The target is the thiosulfate sulfurtransferase GlpE from Mycobacteriales.

Target sequence: MSRIDRILDAARSRYRRLPADEVPEALRRGAVLVDIRPQAQRAREGEVPGALVIERNVLEWRCDPTSDARLPQAVDDDVEWVILCSEGYTSSLAAAVLLDLGLHRATDVIGGYHALQAAVLLAELEPLGRC

Starting antibody Fv, with heavy (H:) and light (L:) chains each numbered sequentially: VH: EVQLVQSGAEVKKPGASVKVSCKASGYTIRDYAIHWVRQAPGQGLEWIGYIFAKVDVTTYRRKFQGRVTMTADTSTSTVYMELSSLRSEDTAVYYCARLDYDLAAFDYWGQGTLVTVSS VL: DVQVTQSPSSLSASVGDRVTITCRSSQSLQYSSGRNYLSWYLHKPGKAPQLLIYEASNRASGVPDRFSGSGSGTDFTLTISSLQPEDFATYYCQQTRYGTFTFGQGTKVEIK

Folding the sequences together gives this model.
Amino acid sequence: MSRIDRILDAARSRYRRLPADEVPEALRRGAVLVDIRPQAQRAREGEVPGALVIERNVLEWRCDPTSDARLPQAVDDDVEWVILCSEGYTSSLAAAVLLDLGLHRATDVIGGYHALQAAVLLAELEPLGRC
Amino acid sequence: EVQLVQSGAEVKKPGASVKVSCKASGYTIRDYAIHWVRQAPGQGLEWIGYIFAKVDVTTYRRKFQGRVTMTADTSTSTVYMELSSLRSEDTAVYYCARLDYDLAAFDYWGQGTLVTVSS
Amino acid sequence: DVQVTQSPSSLSASVGDRVTITCRSSQSLQYSSGRNYLSWYLHKPGKAPQLLIYEASNRASGVPDRFSGSGSGTDFTLTISSLQPEDFATYYCQQTRYGTFTFGQGTKVEIK
């Protein structure tokens, strides 16, 4: 087992990861879905409707409610941040760092973008009235 | 040419398990979800669940949760469905099918595997 | 808990007849883009099911023009404009919207 695999396992032990089929209900209860994929990956794979795009390298500053760089969605520590990457690896590390910040409802999507696509769920994530 | 070829018919006793294979050719098996569907005698098609090997995801219909396990061996391009604690009502033809994401539908199906559960 | 229900459960028809089968979903299958996550399949005994229609109205590759799909939201229809001998089979609708892939109970089309 590699060192990064041990760190990944440790990160995932700290919270409950979301299966793809639970993501729509999370959004309905007010969770913020965050796509941390680089622009090139999104262009190649496809956009995720209803997701807020925050690339990985600035994620913590955007989500921290005490940061001057926070987004309007980062209102307090109770925001449910649902982190999405391509295959569900780096999103687990990102979720763990958000937990370190005190964002106790942070989680990630098992299998990432590809799991949402395989479940035919991408269109369901789009907010009502959006194209 | 895309093909899904399933293992042969099985006869099992109540309480046993069955493992049906689905071998894919003509595409890369890890790139598509493989679904399992069954049809009991005189009944309609019943969706069981799927496996998506690319990211090691399985999803099972609640009715089958705890009794079904799906696995993939990408080196042999084969998906397996194992159903445990068999009952007579599990007698059915079991199909594997590939989900095409652009169609949101099952574009290729295996030929079916008859599983008979009798005492 | 999305359920799809077909009507009728069976019908008898002759070659050349126009056949209409309906499918009703307990929840809307239409998304804001107008796409409808409903498909139709043909199934003959001893054969694998065959995709006929996807996204409510699009014919799959190789499917004859006599098959057409229509409807949106919760109500969908499969029409066979002139029934052929090879069309005597059981037909299934399937929803694929909510992360589940459930089938209707089927409609058996029998020769009169």
């Amino acid at each position: 087992m590699s060192r990064i695999d041990r760190i990944l396992d440790a990160a995932r032990s700290r919270y409950r990861r979301l299966p793809a089929d639970e993501v729509p209900e999370a959004l309905r209860r007010g969770a913020v879905l965050v796509d941390i994929r680089p622009q090139a990956q999104r262009a190649r794979e496809g956009e995720v409707p209803g997701a807020l795009v925050i690339e990985r390298n600035v994620l913590e500053w955007r989500c921290d409610p005490t940061s001057d760089a926070r987004l309007p969605q980062a209102v307090d520590d109770d925001v449910e941040w649902v982190i999405l990457c391509s295959e569900g690896y780096t999103s687990s590390l990102a979720a763990a760092v958000l937990l370190d910040l005190g964002l106790h409802r942070a989680t990630d999507v098992i299998g990432g973008y590809h799991a949402l696509q395989a479940a035919v769920l991408l269109a369901e994530l789009e907010p009502l009235g959006r194209c | 040419e895309v093909q899904l070829v399933q293992s042969g018919a099985e006869v099992k006793k109540p309480g046993a398990s069955v493992k049906v294979s689905c071998k894919a050719s003509g595409y890369t098996i890890r790139d598509y979800a493989i679904h399992w569907v069954r049809q009991a005698p005189g009944q309609g098609l019943e969706w069981i669940g799927y496996i998506f090997a690319k990211v090691d995801v399985t999803t099972y219909r609640r009715k089958f949760q705890g009794r079904v396990t799906m696995t993939a061996d990408t080196s042999t391009s084969t998906v397996y469905m194992e159903l445990s604690s068999l009952r007579s009502e599990d007698t059915a033809v079991y199909y594997c099918a590939r989900l095409d994401y652009d169609l949101a539908a099952f574009d290729y199906w295996g030929q079916g595997t008859l599983v008979t559960v009798s005492s | 808990d999305v359920q799809v229900t077909q009507s009728p459960s069976s019908l008898s028809a002759s070659v050349g007849d126009r056949v209409t089968i309906t499918c009703r979903s307990s929840q809307s299958l239409q998304y804001s883009s107008g796409r409808n996550y409903l498909s139709w399949y043909l199934h003959k005994p001893g054969k694998a099911p065959q995709l006929l229609i996807y996204e409510a109205s699009n014919r799959a590759s190789g499917v004859p023009d006599r098959f057409s799909g229509s409807g949106s939201g919760t109500d969908f229809t499969l029409t066979i404009s002139s029934l052929q001998p090879e069309d005597f089979a059981t037909y299934y609708c399937q929803q694929t919207r909510y992360g589940t892939f459930t089938f209707g109970q089927g409609t058996k089309v029998e020769i009169k």

All structures and binding outcomes described here are computed predictions, with no experimental measurement behind them.

## Variant 1: L:Y37L

In comparison to the running best, initially the starting design, the binder carrying L:Y37L shows essentially no change in predicted affinity. In CDR-L1, L:Tyr37 rests against Ala123 of the target, whereas leucine only grazes target Val120. The aromatic contact with Ala123 therefore seems to contribute little, and the edit is not retained.

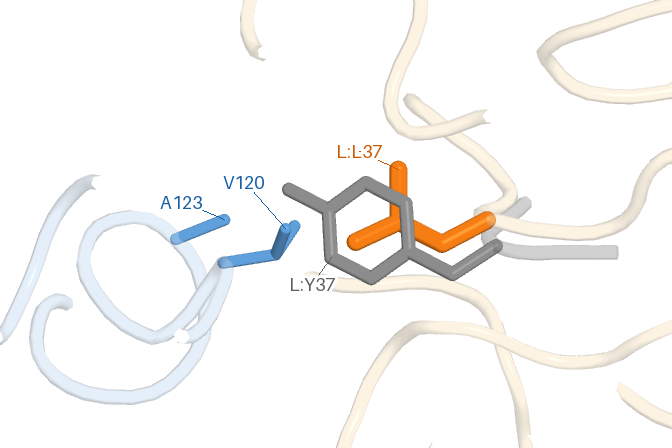
L:Y37L beside target Val120 and Ala123, with the old side chain in gray, the new one in orange and target residues in blue. Each close-up shows one of several predicted models, with close polar atoms joined by dashes; the text follows the consensus of the predictions, so the two can differ.

## Variant 2: L:Y98W

As a result of L:Y98W, much of the predicted affinity is lost. L:Tyr98, in CDR-L3, lies against target Glu124, but with tryptophan the complex cannot be modelled reliably. The larger ring system may be hard to accommodate beside this acidic residue, although no dependable contacts are available to confirm this.

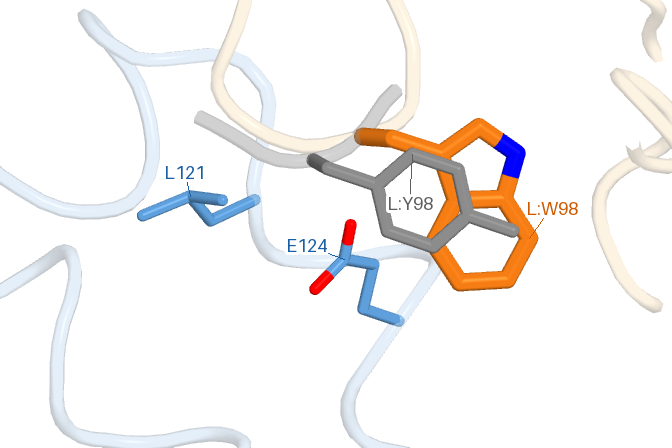
The L:Y98W edit, shown with target Leu121 and Glu124.

## Variant 3: L:G99W

L:G99W is expected to leave the binder holding the target far less tightly. L:Gly99 of CDR-L3 makes only glancing contact with target Ala119 and Leu121, and the tryptophan variant has no well-defined binding mode. Light contact need not imply spare room: glycine may be what allows the loop to approach so closely.

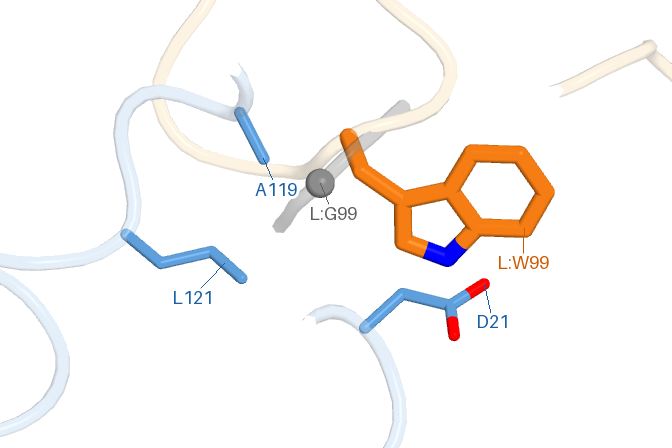
The L:G99W site with target Asp21, Ala119 and Leu121.

## Variant 4: H:V57E

Relative to the running best, the binder carrying H:V57E shows a large loss of predicted affinity. H:Val57, in CDR-H2, brushes target Ile110, Gly111 and Ala115, while the glutamate variant cannot be placed with confidence. None of these neighbours offers a positive charge, so a carboxylate would plausibly shed water without compensation.

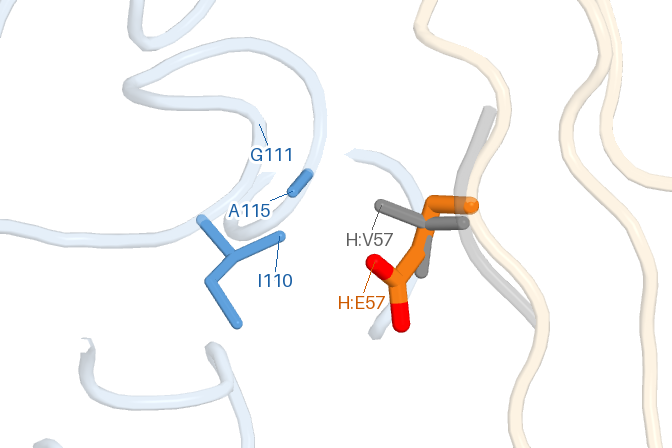
H:V57E superimposed on the earlier design's pose, with target Ile110, Gly111 and Ala115.

## Variant 5: L:F101L

With L:F101L, computed affinity toward the target falls sharply. L:Phe101 in CDR-L3 sits against target Ala119 and Val120, and its replacement leaves the bound arrangement uncertain. Leucine is also nonpolar, which suggests that hydrophobicity alone does not determine what this position accepts in the starting design.

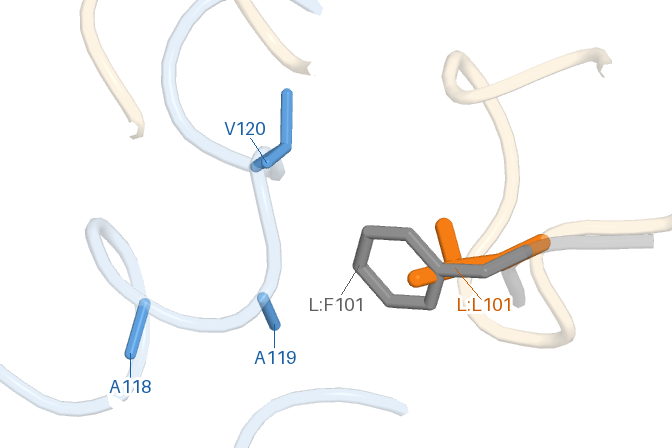
L:F101L overlaid on the earlier design's pose, with target Ala118, Ala119 and Val120.

## Variant 6: L:T96W

L:T96W is predicted to leave the binder much more weakly bound. L:Thr96 of CDR-L3 just reaches target Val120. A larger nonpolar side chain could in principle extend that contact, yet tryptophan yields no credible bound structure, perhaps because it crowds the surrounding loops.

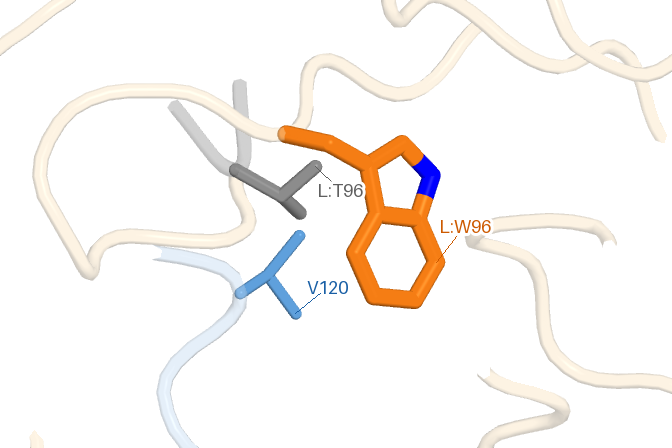
The L:T96W edit, shown with target Val120.

## Variant 7: H:V55I

Compared with the running best, the binder carrying H:V55I shows a steep drop in modelled affinity. H:Val55, in CDR-H2, nestles against target Glu87, Gly111 and Ala115. Isoleucine adds only a methylene group, but the variant has no reliable placement on the target, suggesting a close fit with little tolerance for extra volume.

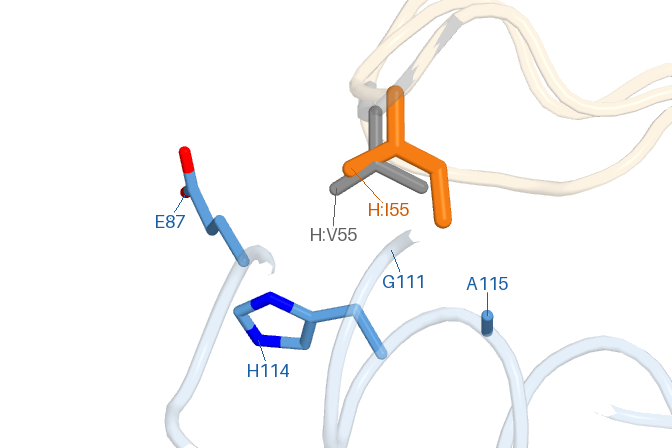
The H:V55I site with target Glu87, Gly111, His114 and Ala115.

## Variant 8: H:K54S

As a result of H:K54S, predicted affinity is greatly reduced. H:Lys54 of CDR-H2 leans on target His114, whereas the serine variant gives no trustworthy geometry. The long aliphatic portion of lysine can lie along a ring, and serine may simply be too short to supply that surface. The starting design remains the running best.

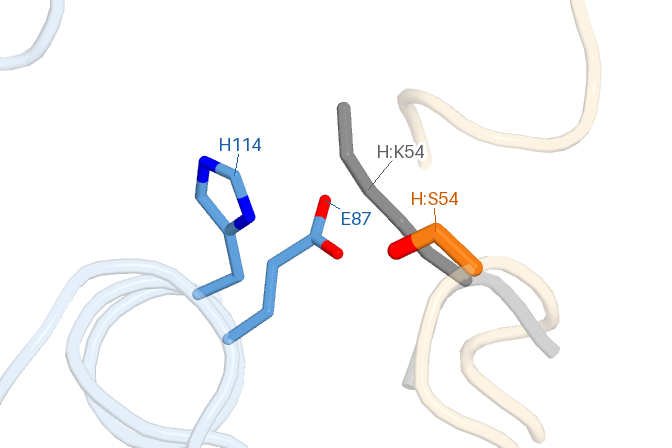
The H:K54S edit, shown with target Glu87 and His114.

## Variant 9: L:Y98G

L:Y98G is predicted to leave the binder holding the target more tightly. Where tyrosine lies against target Glu124, L:Gly98 forms a hydrogen bond to that residue through its backbone. Removing the side chain may let CDR-L3 bring its main chain toward the glutamate, a reading consistent with the poor result for the bulkier tryptophan. This variant becomes the running best, and L:Y98G is carried forward.

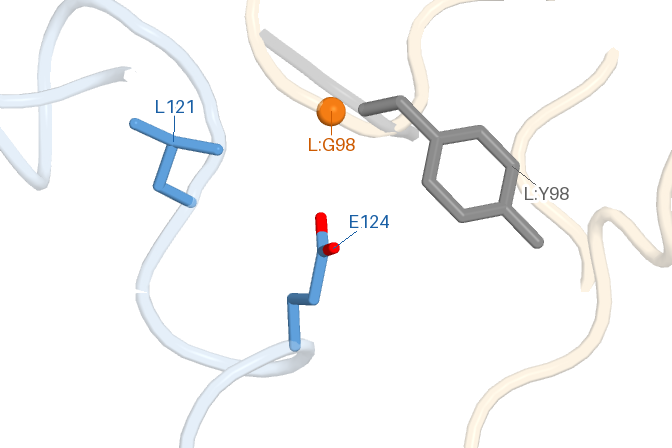
The L:Y98G site with target Leu121 and Glu124.

## Variant 10: H:F52Y

In comparison to the new running best, the binder carrying H:F52Y shows a loss of predicted affinity. H:Phe52, in CDR-H2, covers target His114, Ala115 and Ala118; tyrosine keeps His114 and Ala118 but loses Ala115. The added hydroxyl may shift the ring on this largely nonpolar helical surface.

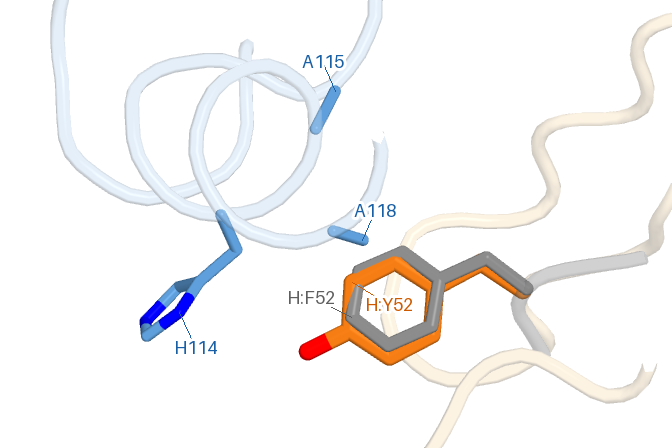
The H:F52Y edit, shown with target His114, Ala115 and Ala118.

## Variant 11: H:L99A

As a result of H:L99A, computed affinity declines. H:Leu99 of CDR-H3 meets target Val120, whereas alanine makes no persistent contact with the target. H:Phe52 also loses its contact with target Ala115. Leucine thus appears to provide the nonpolar reach needed at Val120, and it may help seat the neighbouring loop.

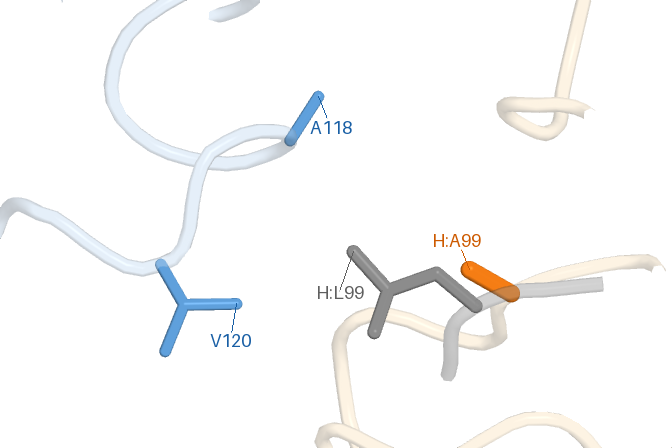
The H:L99A site with target Ala118 and Val120.

## Variant 12: H:Y101R

H:Y101R is expected to leave the binder less tightly bound. H:Tyr101, in CDR-H3, lies against target Gln117, and arginine preserves this contact while adding a hydrogen bond to the same residue. Elsewhere, H:Val57 settles against target Ile110 and H:Phe52 parts from target Ala115. The new interactions apparently fail to offset that loss, the removal of the aromatic ring or the cost of immobilising a flexible, charged side chain.

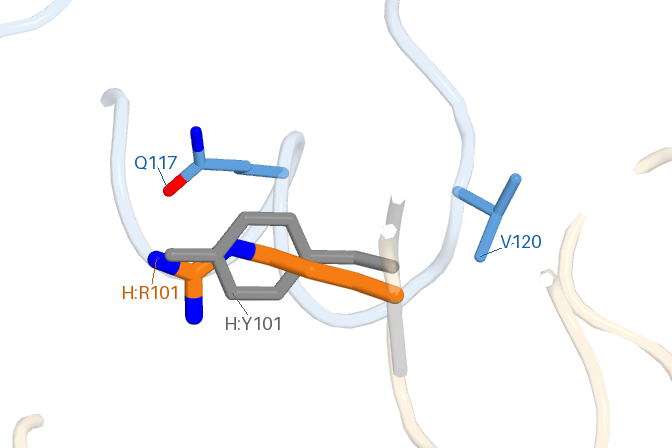
The H:Y101R edit, shown with target Gln117 and Val120.

## Variant 13: L:F101R

Relative to the running best, the binder carrying L:F101R shows no appreciable change in predicted affinity. The contacts of L:Phe101 with target Ala119 and Val120 give way to a faint touch on Val120. The contacts do not explain why arginine is tolerated when leucine is so costly, although the comparison is imperfect because only the arginine variant includes L:Y98G. Phenylalanine is retained.

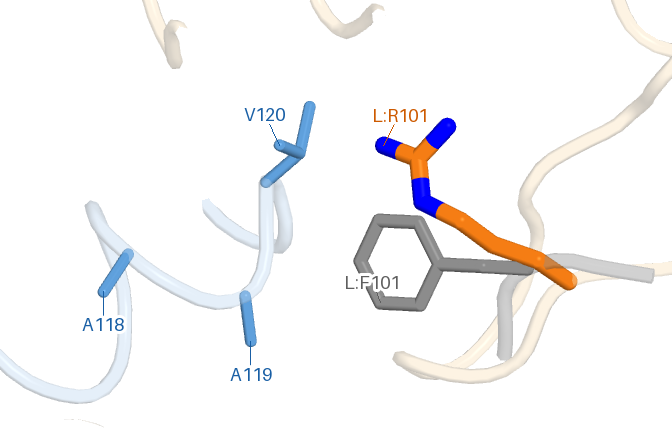
The L:F101R site with target Ala118, Ala119 and Val120.

## Variant 14: H:Y50L

With H:Y50L, modelled affinity toward the target decreases. H:Tyr50 of CDR-H2 only skims target Ala119, and leucine engages it more fully. However, H:Phe52 loses target Ala115, and H:Ala104 in CDR-H3 loses target Val120. Tyrosine may therefore matter mainly as a support for the surrounding loops, a role that closer local contact does not replace.

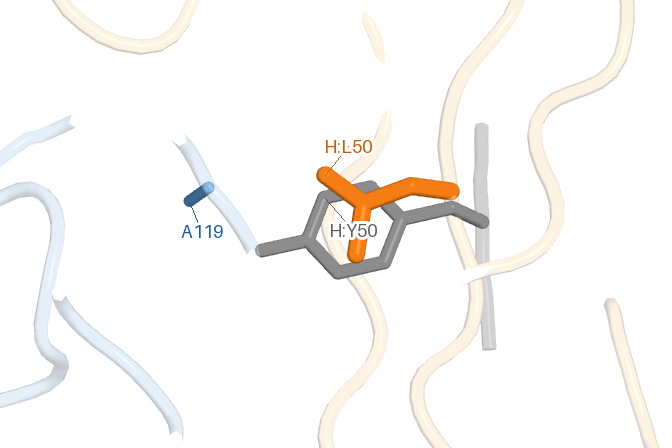
The H:Y50L edit, shown with target Ala119.

## Variant 15: L:G99P

L:G99P is predicted to leave the binder far less tightly bound. Proline contacts target Asp21 in place of glycine's slight contacts with target Ala119 and Leu121. The backbone hydrogen bond from L:Gly98 to target Glu124 disappears, as does the contact of H:Ala104 with target Val120. Together with the tryptophan result, this suggests that CDR-L3 depends on the small size or conformational freedom of glycine here.

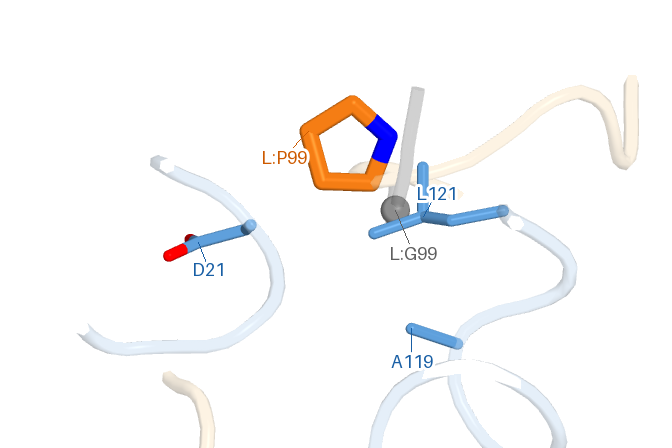
The L:G99P site with target Asp21, Ala119 and Leu121.

## Variant 16: L:Y37R

In comparison to the running best, the binder carrying L:Y37R shows a gain in predicted affinity. In the running best, L:Tyr37 rests on target Val120. Arginine instead donates a hydrogen bond to the Val120 backbone and forms a salt bridge with target Glu124, while L:Ser32 loses its hydrogen bond to target Glu126. Since leucine at this position makes little difference in the starting design, the gain plausibly comes from the new polar interactions more than from removal of the ring. The edit is retained.

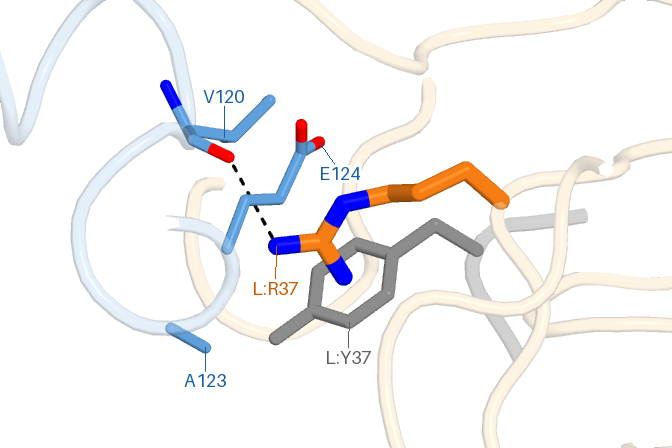
The L:Y37R edit, shown with target Val120, Ala123 and Glu124.

## The resulting design and its interface

The best design overall combines L:Y98G and L:Y37R. It is predicted to bind far better than the starting design, and its interface is modelled with moderate confidence.

Final sequence: VH: EVQLVQSGAEVKKPGASVKVSCKASGYTIRDYAIHWVRQAPGQGLEWIGYIFAKVDVTTYRRKFQGRVTMTADTSTSTVYMELSSLRSEDTAVYYCARLDYDLAAFDYWGQGTLVTVSS VL: DVQVTQSPSSLSASVGDRVTITCRSSQSLQYSSGRNRLSWYLHKPGKAPQLLIYEASNRASGVPDRFSGSGSGTDFTLTISSLQPEDFATYYCQQTRGGTFTFGQGTKVEIK

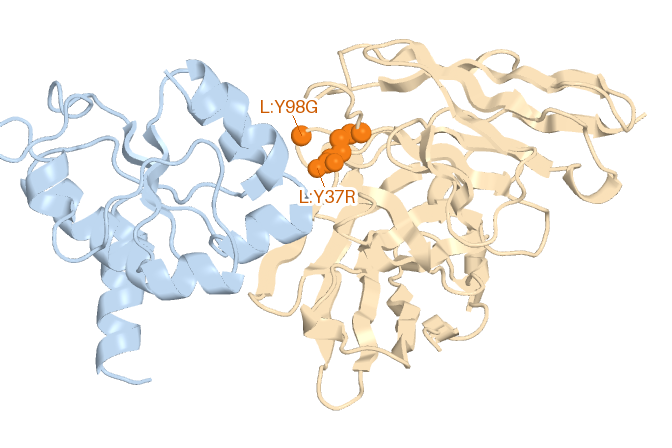
The whole final complex, with the target in pale blue, the binder in pale orange and side chains that differ from the start as orange spheres.

The predictions favor a binder that covers the largely nonpolar target surface from His114 to Val120 and offers polar partners to target Glu124. Both improvements involve this glutamate: glycine at L:98 provides a backbone hydrogen bond, and arginine at L:37 supplies a long, positively charged side chain. L:Arg97 also forms a salt bridge with it in the final model, although that position is not tested by an edit.

Across the rest of the site, the predictions favor the original heavy-chain side chains. These are an unsubstituted aromatic ring at H:Phe52 against target His114 and Ala118, a long side chain at H:Lys54 beside His114, and compact nonpolar residues at H:Val55 and H:Val57 near target Gly111 and Ile110. H:Leu99 supplies hydrophobic reach to target Val120, H:Tyr101 lays a ring against target Gln117, and H:Tyr50 appears to support the loops. On the light chain, L:Phe101 covers target Ala119 and Val120, though arginine is tolerated there alongside L:Y98G.

The predictions disfavor tryptophan at L:96, L:98 or L:99, proline at L:99 and, at least in the starting design, leucine at L:101. They also argue against extra bulk at H:52 or H:55, negative charge at H:57, and shortening H:54 or H:99. A new local contact is not sufficient by itself, since several variants that gain one lose contacts elsewhere and are predicted to bind less tightly.